The target is an ASCH domain-containing protein from Oscillospiraceae, possibly a single domain of it: MKSVLTSIRPKWCGLIASGKKTIEARKTYPKLPTPFKCYIYCTKDPKLSFWRSKTYAYADDRSHNMYDIRGNGKVIGEFVCDKVDTLFNDSGNLENYMHDILPEILKNTAMCLHEFGAYVGNRGKGKNIYGWHISDVKIYDKPRELRDFGKMRAPQSYMYVEDE

The starting design is a 90-residue minibinder: MSEEERKKREWDEFARRQLREYIELFREKLEEHPEAVNKLAGGFEQMERLLSIAYRKNYGRPSDDPEIRELYEEWERLVRRAREKLRRRR

Co-folded model of the target and the binder:
Amino acid sequence: MKSVLTSIRPKWCGLIASGKKTIEARKTYPKLPTPFKCYIYCTKDPKLSFWRSKTYAYADDRSHNMYDIRGNGKVIGEFVCDKVDTLFNDSGNLENYMHDILPEILKNTAMCLHEFGAYVGNRGKGKNIYGWHISDVKIYDKPRELRDFGKMRAPQSYMYVEDE
Amino acid sequence: MSEEERKKREWDEFARRQLREYIELFREKLEEHPEAVNKLAGGFEQMERLLSIAYRKNYGRPSDDPEIRELYEEWERLVRRAREKLRRRR
């Protein structure tokens, strides 16, 4: 059975771990029925690191404690994607949903407007931004290596892996 | 006050907050990275595009809020000044 290994930057990994981020914004989605498992690869970042403390996890430019384990460049945990829906489409349908929906998008993705705006960028009319809904988050006590998943390189966005 | 007027007031407040927050971010980032002015201006344009879409979809026209107009004018002045400072440093 196949699962997904997805790349997520340390900031968003921290927000997933704290439960503040319940939707991951993506421009595509895997051809798998929901629910599907997502392994979280925390990307390398020059400014922020993902840190695993004894009872919690967080993102910061430095550890809070000397024993905290750095997760950048490793698989730090997993979640279940239980739903994929369309977060945003700027097609010609003139519905009033941006008034009521945009603040909810920002809340659930844990993005401020300029971050979401940069992510949408110059994406063409009628193209979708999808939301991968996050449930059952598990943050490992120790980060795992990519090689444990049979991979030598991180995905640009996501890739299929064999479920354990 | 009608429900339509209340929703517009709340939306205008949301939009004002987004603009003020970006202006503050711009000032802070330029102190650290003065050369980033055009990248940060591009980020504003991307954010503003979403606001513009929302106003057109919700009300059929741009915002008529005078405080939002003043924020756009402040933004234009900030960008102009930052670009001039960058040219003088070259």

The site on the target is mostly helical. Its Leu113, Phe116 and Gly117 form a nonpolar patch with the strand residue Phe88, and its His99, His114 and Asp90 offer more polar surfaces. The binder's first helix sets Trp11 against target His99, Phe14 against target Pro103 and Leu106, and Tyr22 against target His114. Its second helix covers the patch with Met47, Leu50 and Leu51, while Arg49 forms a salt bridge with target Asp90.

All structures and outcomes here are predictions from a model, untested by experiment. Each step makes one or more swaps in the current lead, the best binder design so far.

## Step 1: Position 43

What happens with Gly43Pro, in the binder's second helix? Predicted binding is essentially unchanged, and the starting design remains the current lead. Glycine has no stable contact with the target, and proline only grazes target His114. Proline often disrupts helices, but this position appears to tolerate its rigid ring.

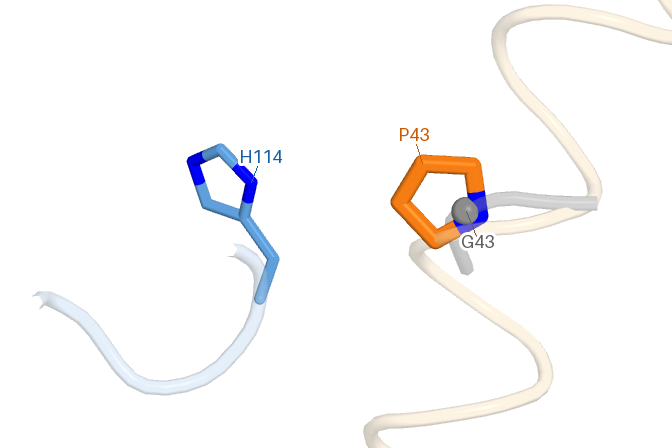
Gly43Pro is shown beside target His114, with the old side chain in gray, the new one in orange and the target in blue. The close-ups each come from a single predicted structure, whose polar contacts are dashed; a bond that most other predictions lack is treated as absent in the text.

## Step 2: Position 50

How does Leu50Glu fare, further along that helix? It is strongly disfavored by the calculation and is dropped. Leucine rests on target Phe88, Leu113, Phe116 and Gly117, whereas the glutamate variant cannot be placed reliably on the target. The likely cost is burying a negative charge against a nonpolar patch.

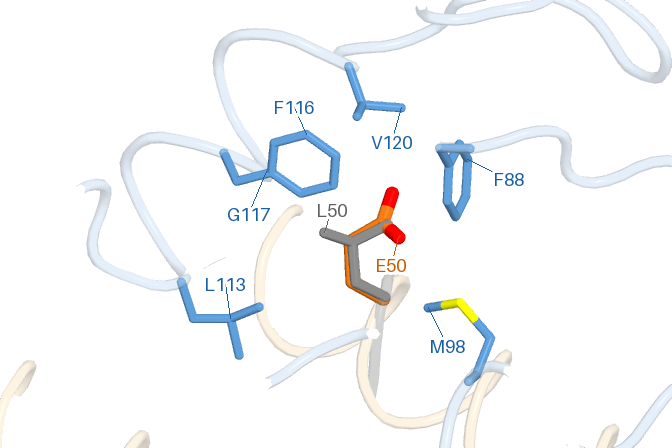
Leu50Glu is overlaid on the earlier pose, among target Phe88, Leu113, Phe116 and Gly117.

## Step 3: Position 18

What does Gln18Val do in the first helix? Predicted binding is sharply reduced, so glutamine stays. It lies against target Leu113, and with valine no dependable binding arrangement emerges. Valine branches close to the backbone, which may suit both the helix and this contact poorly.

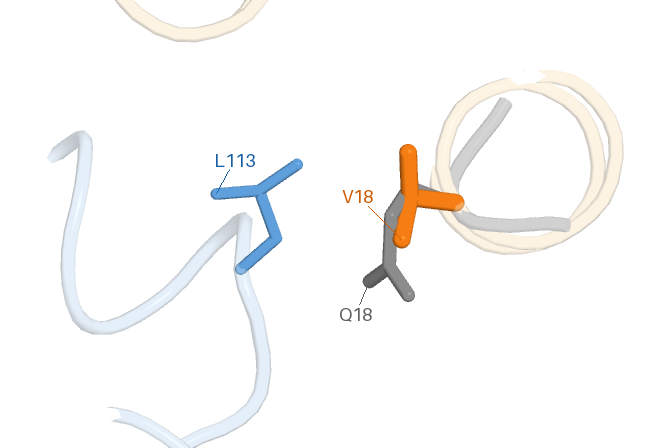
Gln18Val appears next to target Leu113.

## Step 4: Position 59

And Tyr59Gln, in the second helix? The predicted effect is negative, and the swap is not kept. Tyrosine just brushes target His99, while glutamine holds no lasting contact. The binder shifts, bringing its Ile53 onto target Met98 and its Lys57 onto target His99, but taking its Trp11 off that histidine. The tyrosine ring may therefore help position the binder despite its light contact.

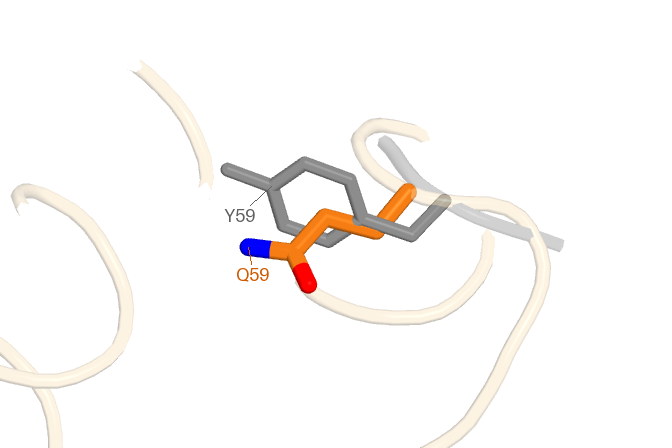
Tyr59Gln is shown with the old binder overlaid on the new pose and no target residue near enough to draw.

## Step 5: Position 11

What comes of Trp11Phe, in the first helix? The modelled interface improves, and this variant becomes the current lead. Both rings lie against target His99, but contacts appear elsewhere: binder Phe14 reaches target Leu102, binder Ile53 meets target Asp90, and binder Lys57 hydrogen-bonds to the backbone of target Gly92. The smaller ring plausibly lets both helices settle while preserving the aromatic contact.

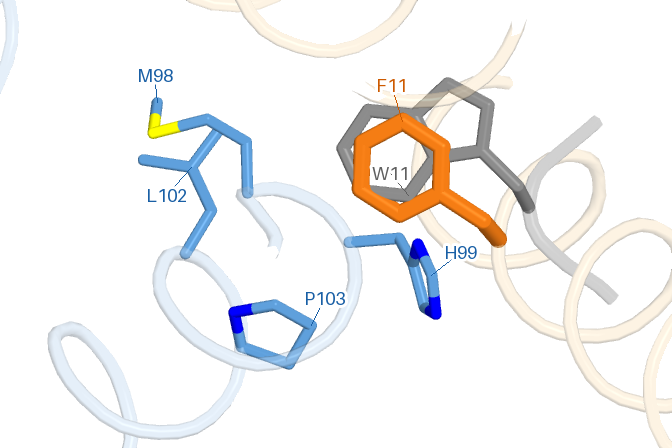
Trp11Phe is drawn with target Met98, His99, Leu102 and Pro103.

## Step 6: Positions 7, 50, 53 and 59

What if Lys7Ala, Leu50Asn, Ile53Arg and Tyr59Phe come together? The set is computed to be highly unfavorable and is discarded. In the current lead, Lys7 touches target His99 and pairs with target Asp100, Leu50 covers the nonpolar patch, Ile53 meets target Asp90, and Tyr59 skims target His99. The variant has no trustworthy placement. Losing a salt bridge and nonpolar packing could both matter, but no single swap can be blamed.

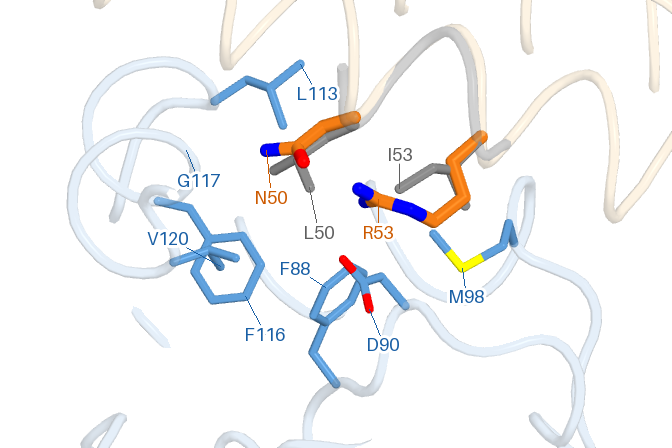
Leu50Asn and Ile53Arg are overlaid on the earlier pose, near target Phe88, Asp90, Leu113 and Phe116.

## Step 7: Position 11

How does the binder respond to Phe11Leu? Predicted binding is greatly reduced, and phenylalanine is retained. Leucine fails to hold the ring's contact with target His99. The second helix also loses contacts, from Met47 to target His114, Ala54 to target Met98 and Lys57 to target Gly92. Since tryptophan and phenylalanine both engage target His99, a flat aromatic face seems to matter more than hydrophobicity alone.

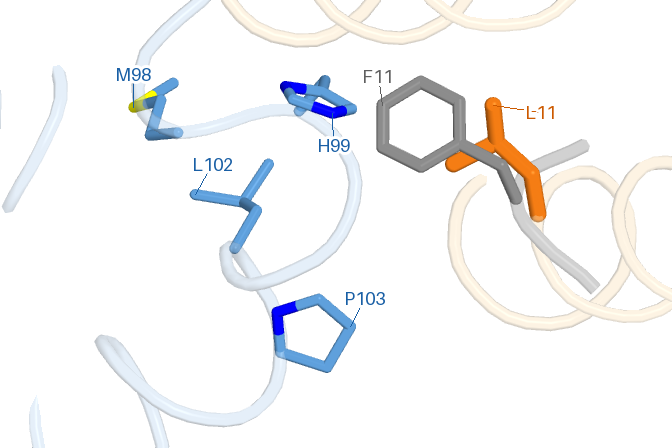
Phe11Leu is shown with target Met98, His99, Leu102 and Pro103.

## Step 8: Position 22

What is the effect of Tyr22Trp, in the first helix? The modelled interface deteriorates markedly, so tyrosine stays. Either ring sits against target His114, and the contacts do not explain the difference. Tryptophan's bulk or the missing hydroxyl might be responsible.

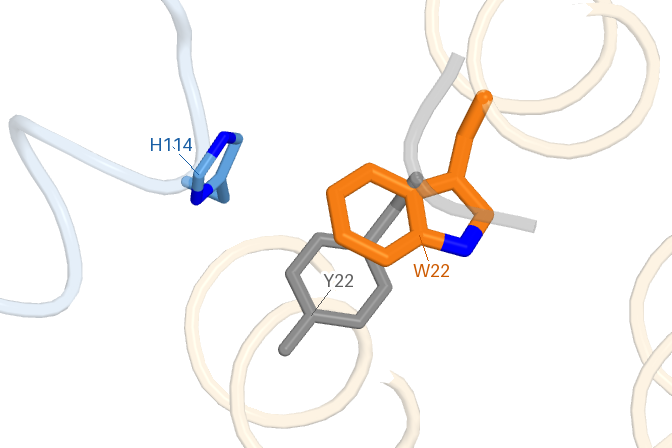
Tyr22Trp appears beside target His114.

## Step 9: Position 47

Where does Met47Leu, in the second helix, take the design? The calculation strongly disfavors it, and the current lead stands. Methionine spans target Leu113 and His114, but the leucine variant finds no convincing fit. Although the two are similar in size, a branched side chain may be unable to follow methionine's flexible path.

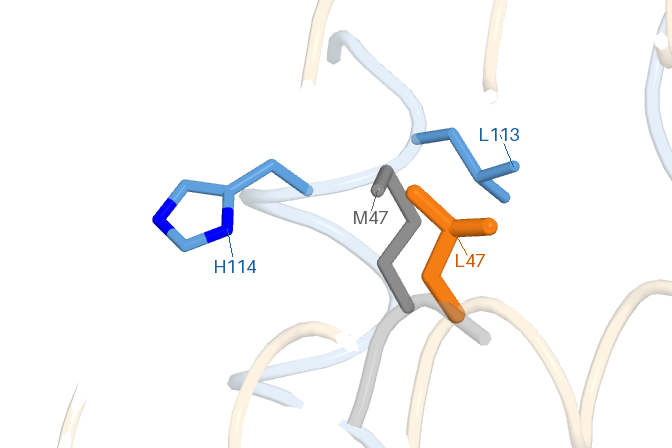
Met47Leu is drawn with target Leu113 and His114.

## Step 10: Position 42

What about Gly42Ile, also in the second helix? Predicted binding is improved, and the swap joins Phe11 in the current lead. Neither residue makes a stable target contact, and the hydrogen bond from binder Lys57 to target Gly92 disappears, so the contacts leave the gain unexplained. Replacing a flexible glycine may steady the helix.

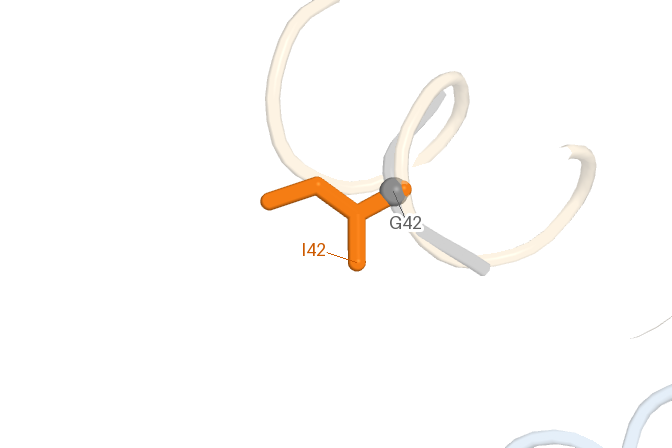
Gly42Ile is shown with no target residue close enough to draw.

## Step 11: Position 46

How does Gln46Phe play out, one turn further along? Its predicted effect is strongly negative, and it is set aside. Glutamine touches target Gly117, while phenylalanine also reaches target Phe88, Leu113, Phe116 and Val120. The binder moves, however, and its Phe14 leaves target Leu102, Pro103 and Leu106 for Met98 and His99. The new ring seems to gain local packing at the expense of the first helix's seating.

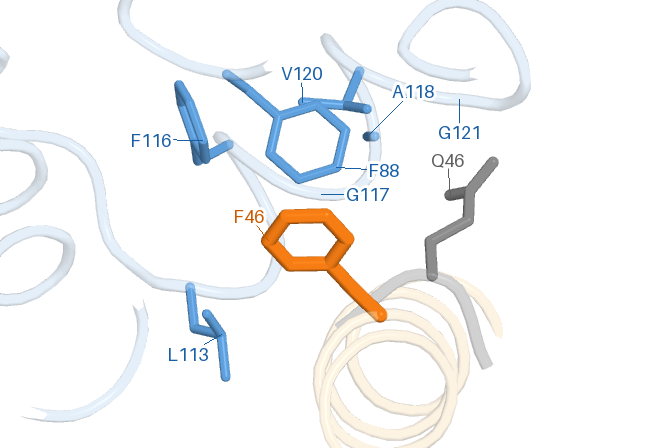
Gln46Phe appears among target Phe88, Leu113, Phe116, Gly117 and Val120.

## Step 12: Positions 7, 50, 51 and 59

What follows from combining Lys7Leu, Leu50Ile, Leu51Phe and Tyr59Gln? Predicted binding is much reduced, and none is carried forward. Beforehand, Lys7 pairs with target Asp100, Leu50 and Leu51 share target Leu113 in the patch, and Tyr59 grazes target His99. Afterward, the binder's position is uncertain. Tyr59Gln was unfavorable alone in an earlier design, and the lost charge or reshaped packing may add to that.

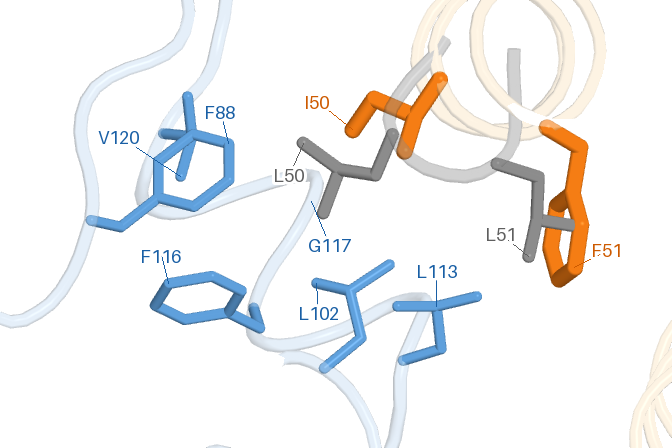
Leu50Ile and Leu51Phe are overlaid on the earlier pose, near target Phe88, Leu102, Leu113 and Phe116.

## Step 13: Positions 18, 43, 46 and 50

What do Gln18Asn, Gly43Pro, Gln46Gly and Leu50Ser do as a group? They are computed to be favorable, and all four enter the current lead. Asn18 keeps the contact with target Leu113, and Pro43 meets target Ala118 where glycine had no partner. Gly46 only skims target Gly117, on which glutamine rested, along with Val120 and Gly121. Ser50 touches target Leu102 and Phe116, giving up most of leucine's patch.

The binder shifts, moving its Phe14 from target Leu102 to Leu113 and its Ile42 onto target Gly121, while its Arg49 trades a hydrogen bond to the backbone of target Gly121 for one to Val120. Smaller residues at binder positions 46 and 50 may permit this new seating, though no swap can take the credit alone.

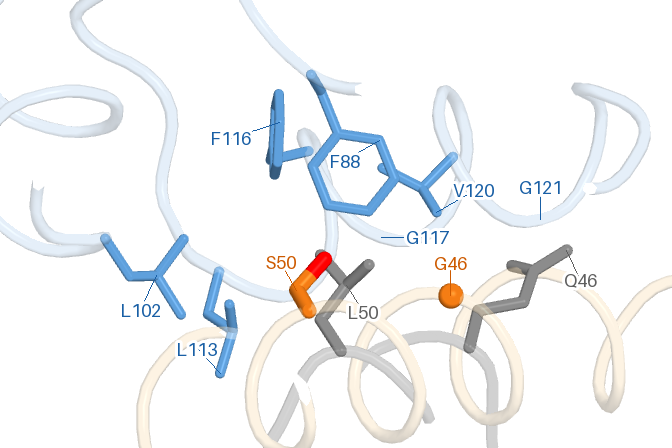
Leu50Ser and Gln46Gly are drawn with target Leu102, Phe116, Gly117, Val120 and Gly121.

## Step 14: Positions 18, 22, 42 and 49

How do Asn18Lys, Tyr22Glu, Ile42Asp and Arg49Met fare together? They are heavily disfavored by the calculation and are dropped. In the current lead, Asn18 meets target Leu113, Tyr22 meets target His114, and Ile42 lies on target Gly121 and Asn122. Arg49 pairs with target Asp90 and hydrogen-bonds to the target backbone at Val120 and Arg123. The variant cannot be placed with any certainty, perhaps because three packing residues become charged and methionine cannot replace arginine's polar bonds.

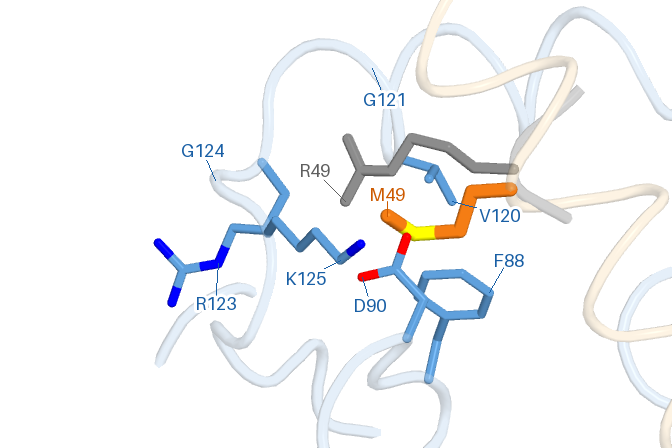
Arg49Met is overlaid on the earlier pose, near target Asp90, Val120, Gly121 and Arg123.

## Step 15: Positions 47, 53, 56 and 57

What results from Met47Phe, Ile53Val, Arg56Tyr and Lys57Ala, all in the second helix? The modelled interface deteriorates severely, leaving the current lead in place. Phe47 keeps target Leu113 but loses His114. Val53 keeps target Asp90 and exchanges Leu94 for Phe88 and Tyr97. Tyr56 only brushes target Leu94, where arginine rested, and Ala57 meets that leucine instead of target Met98 and His99. Losing these contacts with the two histidines may contribute, but the swaps cannot be separated.

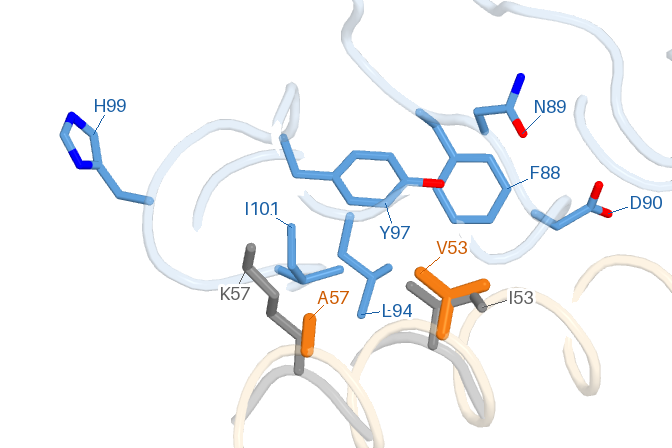
Ile53Val and Lys57Ala are shown with target Phe88, Asp90, Leu94, Tyr97 and His99.

## Step 16: Position 47

What does Met47Gln do by itself? The predicted effect is large and negative, so methionine stays. Glutamine keeps the contact with target Leu113 but not His114. Binder Phe14 also loses target Leu113, and a new hydrogen bond from binder Asn58 to target His99 apparently does not compensate. Taken with leucine and phenylalanine, this suggests a need for a side chain that is both nonpolar and flexible.

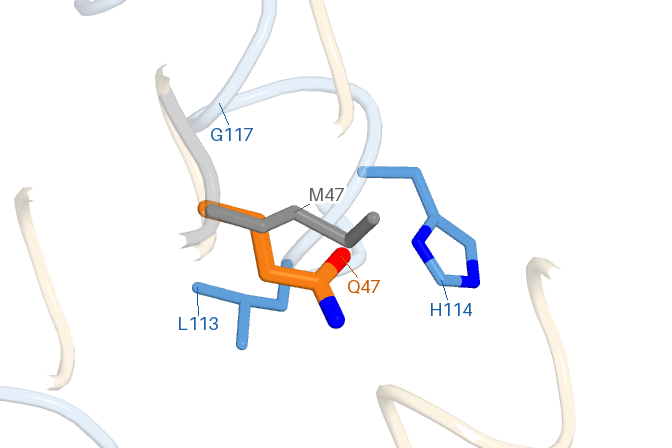
Met47Gln appears with target Leu113, His114 and Gly117.

## The resulting design

The best design overall carries Trp11Phe, Gln18Asn, Gly42Ile, Gly43Pro, Gln46Gly and Leu50Ser. Its predicted binding is greatly improved over the start, and its interface is modelled with confidence.

Its sequence is: MSEEERKKREFDEFARRNLREYIELFREKLEEHPEAVNKLAIPFEGMERSLSIAYRKNYGRPSDDPEIRELYEEWERLVRRAREKLRRRR

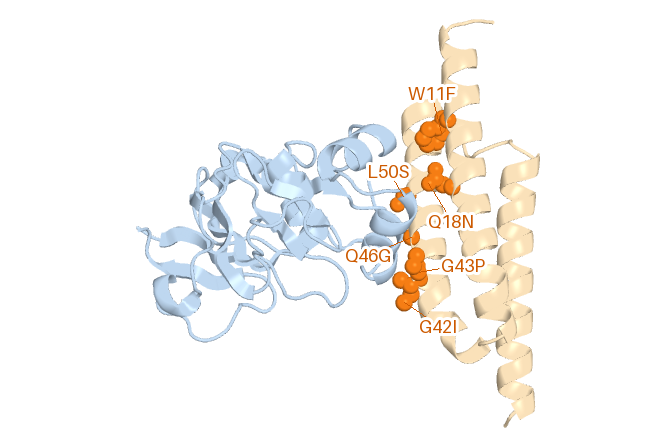
The whole complex shows the target in pale blue and the binder in pale orange, with side chains that differ from the start as orange spheres.

What does this target want from a binder? On the first helix, the predictions favor aromatic rings: Phe11 on target Pro103, Phe14 on target Leu106 and Leu113, and Tyr22 on target His114. Phenylalanine is preferred to tryptophan or leucine at position 11, and tyrosine to tryptophan at 22. Position 18 accommodates an amide side chain against target Leu113, while valine is disfavored.

On the second helix, the predictions favor a flexible, nonpolar Met47 spanning target Leu113 and His114, and isoleucine over glycine at 42. Arg49 supplies a salt bridge to target Asp90 and hydrogen bonds to the target backbone, and Leu51 covers target Leu102 and Leu113, though neither is swapped alone. Small residues at 46 and 50 are favored in company with Asn18 and Pro43. The calculations argue against a negative charge at 50, a branched or polar replacement at 47, and a bulky ring at 46, whose extra local contacts come with a displaced first helix.